# Mutational analysis of a minibinder against YqeC

The target was the selenium-dependent hydroxylase accessory protein YqeC from Eubacteriales.

Target sequence: MIWIYKEDRLWEMPSMTDALELKHGCPVISAAGAGGKTTTLHRLAEEFVRQGQRVIVTTTTHIIEEDEPCFLRAVPEGSAPAALPQMQAAAQAFSDLVRDRLDRFGQVWTGMPVSGGKLGSLPALFLDQLWDLEIPVLIEADGARRMPLKVPAAHEPVIHPRTTHVLSVYGLDAVGKMLKGVCFREELAERLLNKNRTERVTAEDIALLASSAEAGRKGCPEQAAYTVVLNKADTDKRREDALAICRELQDRGCGRVIITSVITSGAGRMQDREL

Starting minibinder sequence: MRALRERFGEELADVAVEEYRYQKRQGAEYPEIYAAYRVLERFGPDAYDRFALFLRENPDVADLFAEDDR

The predicted pose of the binder on its target:
């Protein structure tokens, strides 16, 4: 289920790509903020494929490597850096494997191996091979420790300069809970919200984070479209809270909001799942 | 880290070590490869080739990137 905020109400949308107005072109979409980014990127990738487009998903941080054929580990040959011509040949071979995944599955999820069954960022030599494909690229731009709120550290998020759309993701399940239990980097949040960590999160608090250049907007390029994503809108109460957040965001000049209800997929949903 | 500074100068060594340590903290299986790509990006192909060769000749890579003692 997807909604947008318009004219003081929530309007159901057929898709996230319609809600983002992604009809044509080659968007570069960076997802930042709290938990639910990977689930959001899964939804977008599925929509692009269903529309007959090809799509690349990668990260500037981490994504879980799933046992699916559309996942591609970018591993240079050997354990040490080779001479430059060999590394350029490896980048070309990687590009060929990417094209194979795109031809077979319509999508590829890719990065360099990291510990814990995850993929990390692509080195520039590898990533630069992919821009000439001129297709949508989706990027997970920070981590969230599966918490519904987050304030970025000094070096977060890592927004690629080609980014055309920034999505800042926040969980509606934070409303009414103590800040200390629901916000990654809660000490930074205490300062931004002017609240103690034992106080409860309000709709205004989420709107403040999502509209702040020190939080939700941090690192967003001036030319990029900025959208707030409010996920886990699974109950009437959470949809009422979403509407309250949207009103606060509009008053702060941040009028582009998408509201989502949890969607089960085969990949990347461990952060959002309930027993 | 001293060997890298003596061989390549302070600027290159600092860039490479910063990238290596960042990637190692992120759990990268090949943090030295990221460091080498960063050298390529900042200092060009000749610097990359010298740096990559030095890493191949020194199999105890972690010692090269270890923090200087103070």

All structures and mutational effects described here were predicted by computation, and none was measured in the laboratory.

(1) The mutation Y34L replaced a tyrosine in helix 3 of the binder. Its ring had rested against target M112 and P123, and its hydroxyl had formed a hydrogen bond with the backbone of target S121. The mutant scored below the starting sequence, which remained the working design. No reliable model of the new complex emerged, so the contacts of the leucine were unknown. Leucine is hydrophobic but is shorter than tyrosine and has no hydroxyl, so it may have given up both reach and a polar anchor.

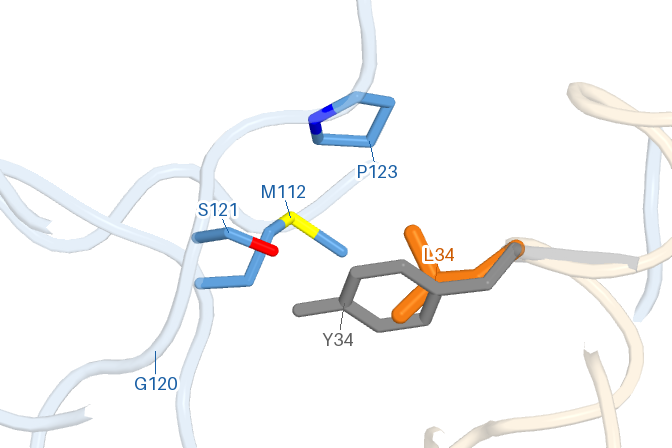
Y34L laid onto the earlier design's pose, with the old side chain in gray, the new one in orange and target M112, G120, S121 and P123 in blue. Dashes in these pictures mark polar contacts in a single prediction; the description keeps to bonds found in a majority of the models.

(2) In binder helix 4, R56I removed an arginine that had hydrogen-bonded to the backbone of target P81 and lain against target A82. Predicted binding was weaker, and the arginine was retained. The mutant could not be placed on the target with confidence. A long side chain tipped with hydrogen-bond donors is well suited to reaching an exposed backbone carbonyl, and the short, branched isoleucine probably offered nothing to replace that interaction.

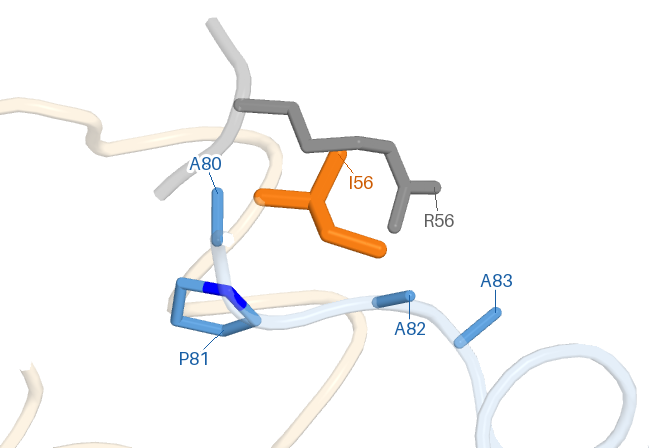
R56I beside target A80, P81, A82 and A83.

(3) Y34F removed only the hydroxyl of binder Y34, the group bonded to the backbone of target S121, and preserved the ring that had met target M112 and P123. The mutation was predicted to destabilize the complex and was not adopted. Although the bound arrangement was uncertain, the comparison with Y34L was informative. Neither an aliphatic nor an aromatic hydrophobe had matched tyrosine, which suggested that the hydroxyl and its hydrogen bond mattered.

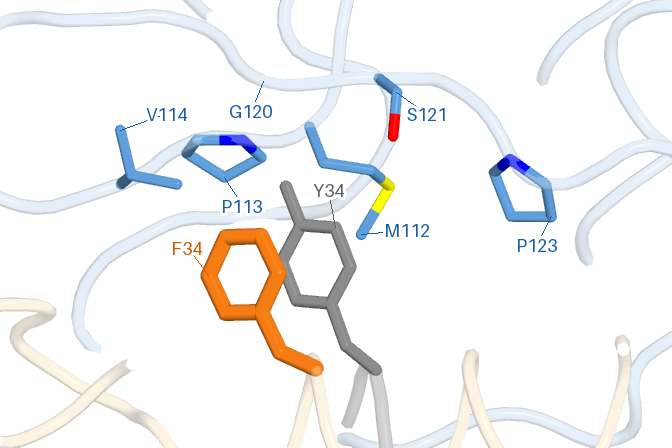
Y34F among target M112, P113, V114, G120, S121 and P123.

(4) Y22Q/E29Y/L40I altered three parts of the binder. Y22 in helix 2 had only grazed target T60, while L40 in helix 3 had contacted target L84. The loop residue E29 had lain against target P113 and V114, sharing a main-chain hydrogen bond with P113. The triple mutant scored below the working design and was set aside. It gave no dependable structure, and the loss could not be assigned to any one mutation. A bulky ring in the loop and a β-branched residue in helix 3 were both plausible causes.

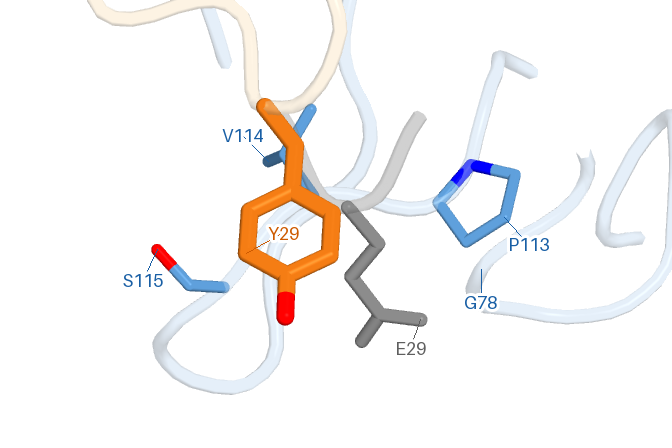
E29Y with target G78, P113, V114 and S115.

(5) I33H put a histidine in binder helix 3, where isoleucine had made nonpolar contact with P76 and P81 of a target loop. The mutation was predicted to boost binding, and this mutant became the working design. H33 still met both prolines, and it also touched target A80 and hydrogen-bonded to the backbone of target G78. Elsewhere, the backbone of binder Q26 lost its hydrogen bond to target H62. The imidazole probably suited the loop because it could present a flat face to the prolines and a polar edge to the exposed main chain.

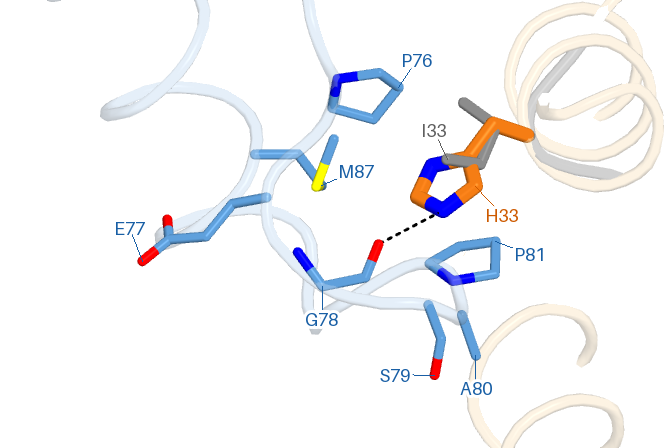
I33H with target residues P76 through P81 and M87.

(6) D49Y exchanged an aspartate in binder helix 4, until then hydrogen-bonded to the backbone of target L84, for tyrosine. Predicted binding was far weaker, and D49 stayed. No trustworthy placement of the mutant was obtained. Target L84 lay near the beginning of a helix, where backbone amides often lack partners, and a compact carboxylate is a good acceptor for such groups. The much larger tyrosine probably could not reproduce that geometry and may also have crowded the site.

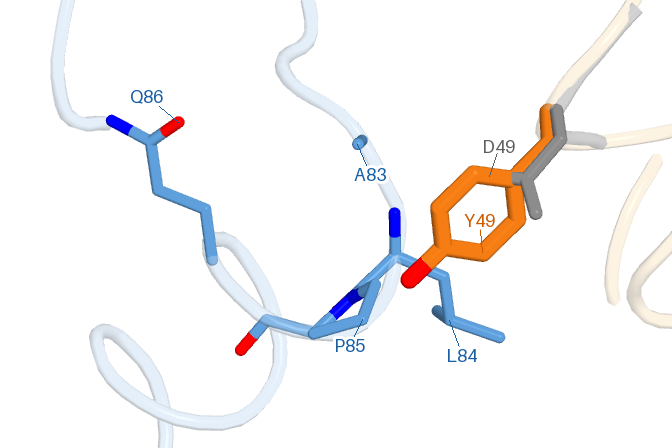
D49Y laid onto the earlier design's pose, next to target A83, L84, P85 and Q86.

(7) G27D added a side chain to a binder loop glycine whose main chain had been hydrogen-bonded to that of target S115. The mutant scored about level with the working design, which kept its glycine. D27 preserved the bond to S115. Binder Q26 recovered its backbone bond to target H62, and binder E29 and Y30 picked up contacts with target V114 and M112, respectively. Why these additions brought no benefit was unclear, but the substitution was probably tolerated because the bond at position 27 required only main-chain atoms.

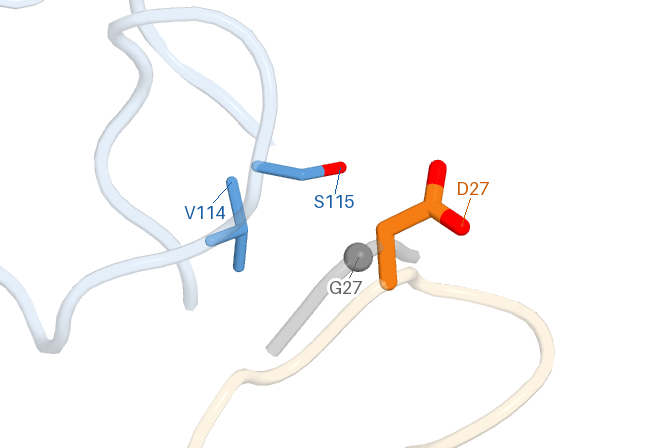
G27D beside target V114 and S115.

(8) Y37D placed a carboxylate in binder helix 3, where the tyrosine had nestled among target M87, P123, L125 and F126. The mutation was predicted to destabilize the complex severely and was discarded. The modelling did not settle on a credible bound structure. Because the tyrosine's partners were all nonpolar, the likely explanation was the loss of a broad packing surface, together with the cost of stripping water from a charge with no partner to receive it.

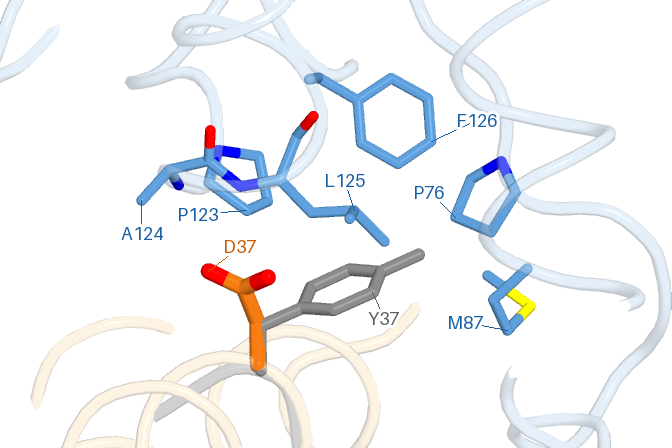
Y37D laid onto the earlier design's pose, with target P76, M87, P123, A124, L125 and F126.

(9) Q26E/E29I/E32D changed the stretch linking binder helices 2 and 3. Q26 had been in only marginal contact with target H62, V114 and S115, as had E32 with target S79 and P81. E29 had rested on target P113 and shared a main-chain hydrogen bond with it. The mutant scored above the working design, and all three mutations were carried forward alongside I33H. E26 now lay against H62 and I29 against P113 and V114, though without the main-chain bond, while D32 remained peripheral. Binder G27 gained a further hydrogen bond to target S115, and binder Y30 and Y37 reached target M112. Meanwhile, binder H33 lost its bond to target G78, and Y37 lost contact with target L125 and F126. A closer fit along target residues 112 to 115 may have outweighed these losses, but no single mutation could be credited.

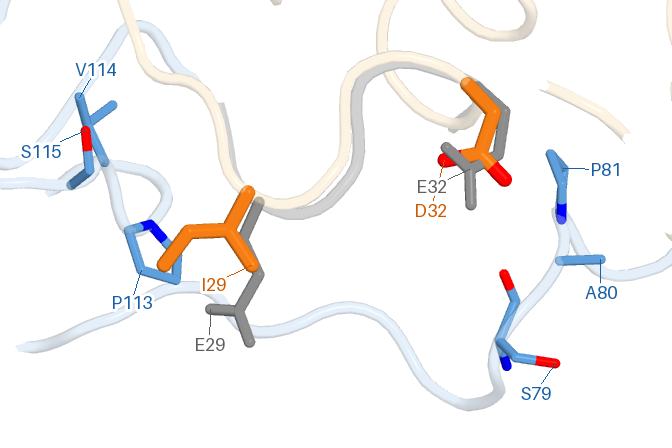
E29I and E32D with target S79, A80, P81, P113, V114 and S115.

(10) Y37F removed the hydroxyl from binder Y37, which in the working design had contacted target M87, M112 and P123. The mutation was predicted to stabilize the complex and was incorporated. F37 kept M87 and P123, gave up M112 and regained target L125 and F126. Binder I29 formed the main-chain bond to target P113 and binder R56 met target A82, whereas binder Y48 lost contact with target M87. Unlike Y34, Y37 had shown no hydrogen bond to the target, so a wholly nonpolar ring probably sat more comfortably in this hydrophobic patch. That reading also agreed with the result for Y37D.

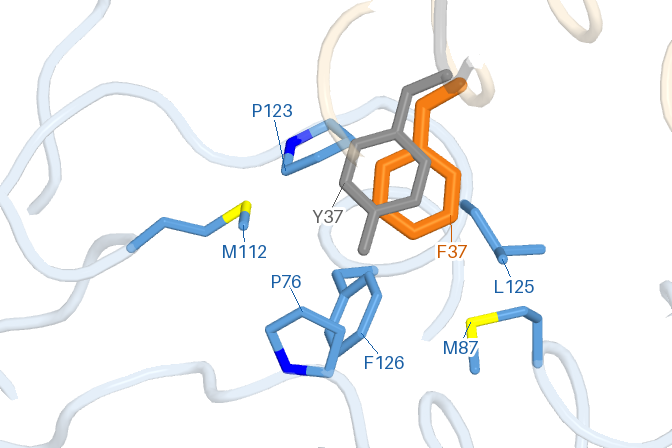
Y37F among target P76, M87, M112, P123, L125 and F126.

(11) E41D shortened a glutamate in binder helix 3 that had leaned on target A124 and hydrogen-bonded to its backbone. Predicted binding was essentially unchanged, and the working design kept E41. The aspartate, shorter by one methylene group, merely brushed A124 and no longer made the bond. That interaction therefore seemed to contribute little, perhaps because water could readily take its place.

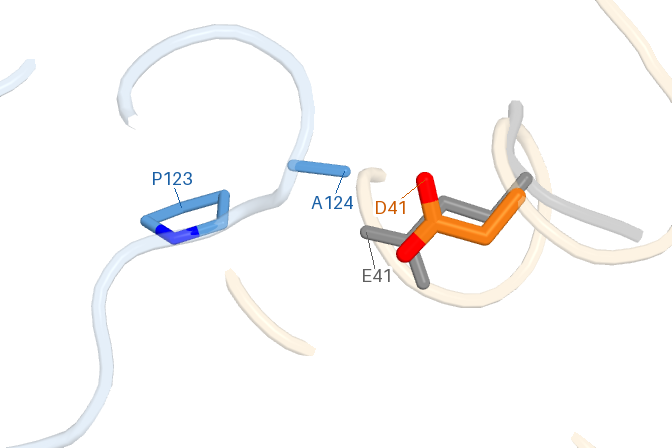
E41D beside target P123 and A124.

(12) E41R reversed the charge of the same binder glutamate, the partner of target A124, and lengthened the side chain. The mutation was predicted to diminish binding sharply and was rejected. The binder shifted on the target, R41 found no lasting partner, and binder F37 lost contact with target L125. Since aspartate had surrendered the A124 hydrogen bond without penalty, the loss of that bond was an unlikely explanation. More probably, the bulk or positive charge of arginine disfavored the original placement.

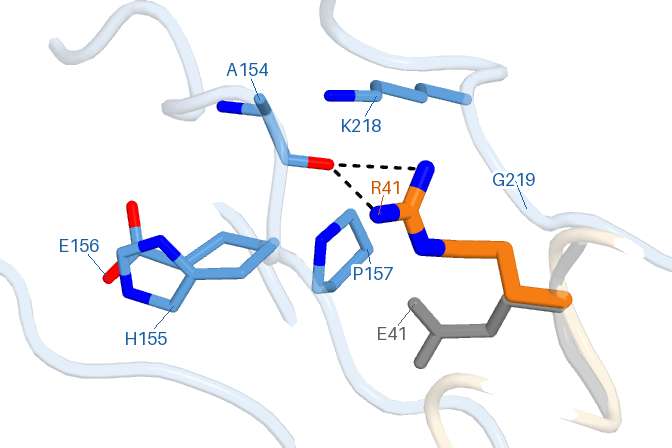
E41R with the old binder laid onto the new pose, near target A154, H155, E156, P157, K218 and G219.

(13) E41D/A62L/A66L combined the shorter acid opposite target A124 with leucines in binder helix 5 and the loop after it, where neither alanine had made steady contact with the target. The mutant scored about the same as the working design and was not taken forward. D41 again only skimmed A124, and neither leucine engaged the target. Binder D32 gained contact with target P81, while binder F37 lost target L125. The added hydrophobic surface apparently lay too far from the interface to help.

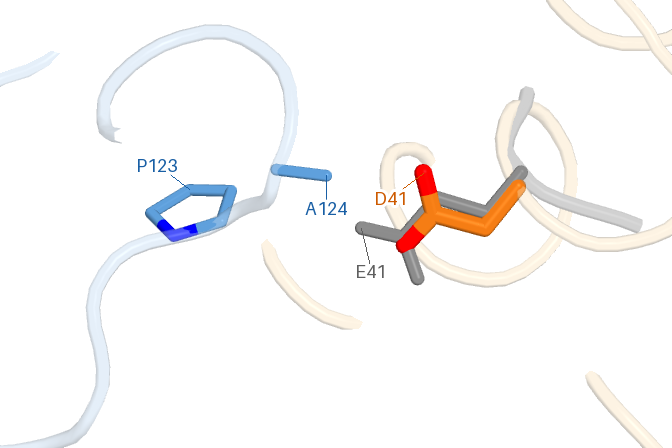
E41D in the triple mutant, with target P123 and A124.

(14) A66L alone enlarged the loop alanine near the binder's C terminus, which had had no persistent target partner. The mutation was predicted to leave binding much as it was, and A66 was retained. The leucine likewise stayed clear of the target, which probably explained why its extra bulk made no difference.

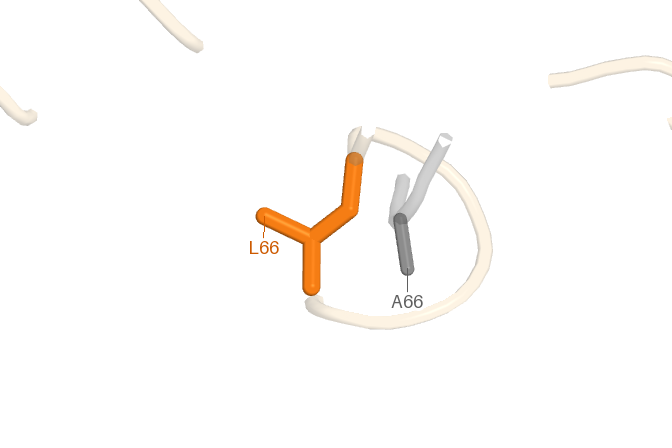
A66L, with no target residue close enough to be drawn.

The best design overall was mutant 10, which carried Q26E/E29I/E32D/I33H/Y37F. It scored far above the starting design, and its interface was predicted with confidence.

Final minibinder sequence: MRALRERFGEELADVAVEEYRYQKREGAIYPDHYAAFRVLERFGPDAYDRFALFLRENPDVADLFAEDDR

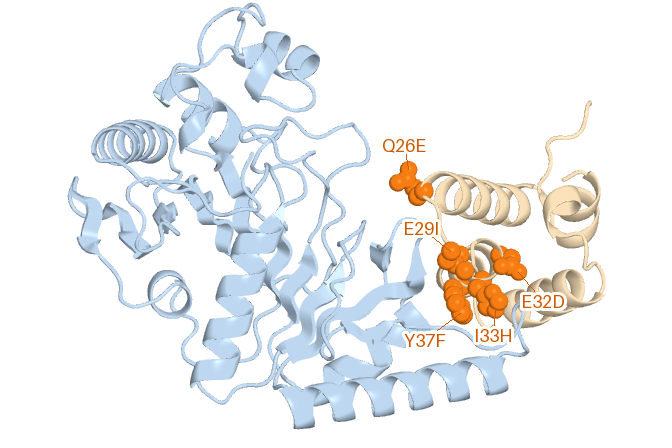
The whole final complex, with the target in pale blue, the binder in pale orange and the side chains that differ from the start as orange spheres.

Taken together, the predictions favored a binder that covered the nonpolar patches of YqeC while hydrogen-bonding to its exposed backbone. In helix 3, position 37 was best served by a nonpolar aromatic ring against target M87, P123, L125 and F126, whereas position 34 favored tyrosine, with its hydroxyl bonded to target S121. Position 33 favored histidine, which in the final model met target P76 and P81 and bonded to the backbone of A80. In helix 4, the preferred side chains were a short acceptor, D49, for the backbone of target L84 and a long donor, R56, for that of target P81. Binder A36, A52 and L55 also surrounded P81, and binder L40 and Y48 covered L84, although none of these was mutated alone. Along target residues 112 to 115, the binder loop supplied main-chain bonds from G27 and I29 and nonpolar contact from I29 and Y30, with I29 favored only as part of a set with E26 and D32. The predictions argued against a carboxylate at position 37, arginine at 41, tyrosine at 49 and purely hydrophobic replacements at 34 or 56, and they showed no reward for larger hydrophobic side chains away from the interface.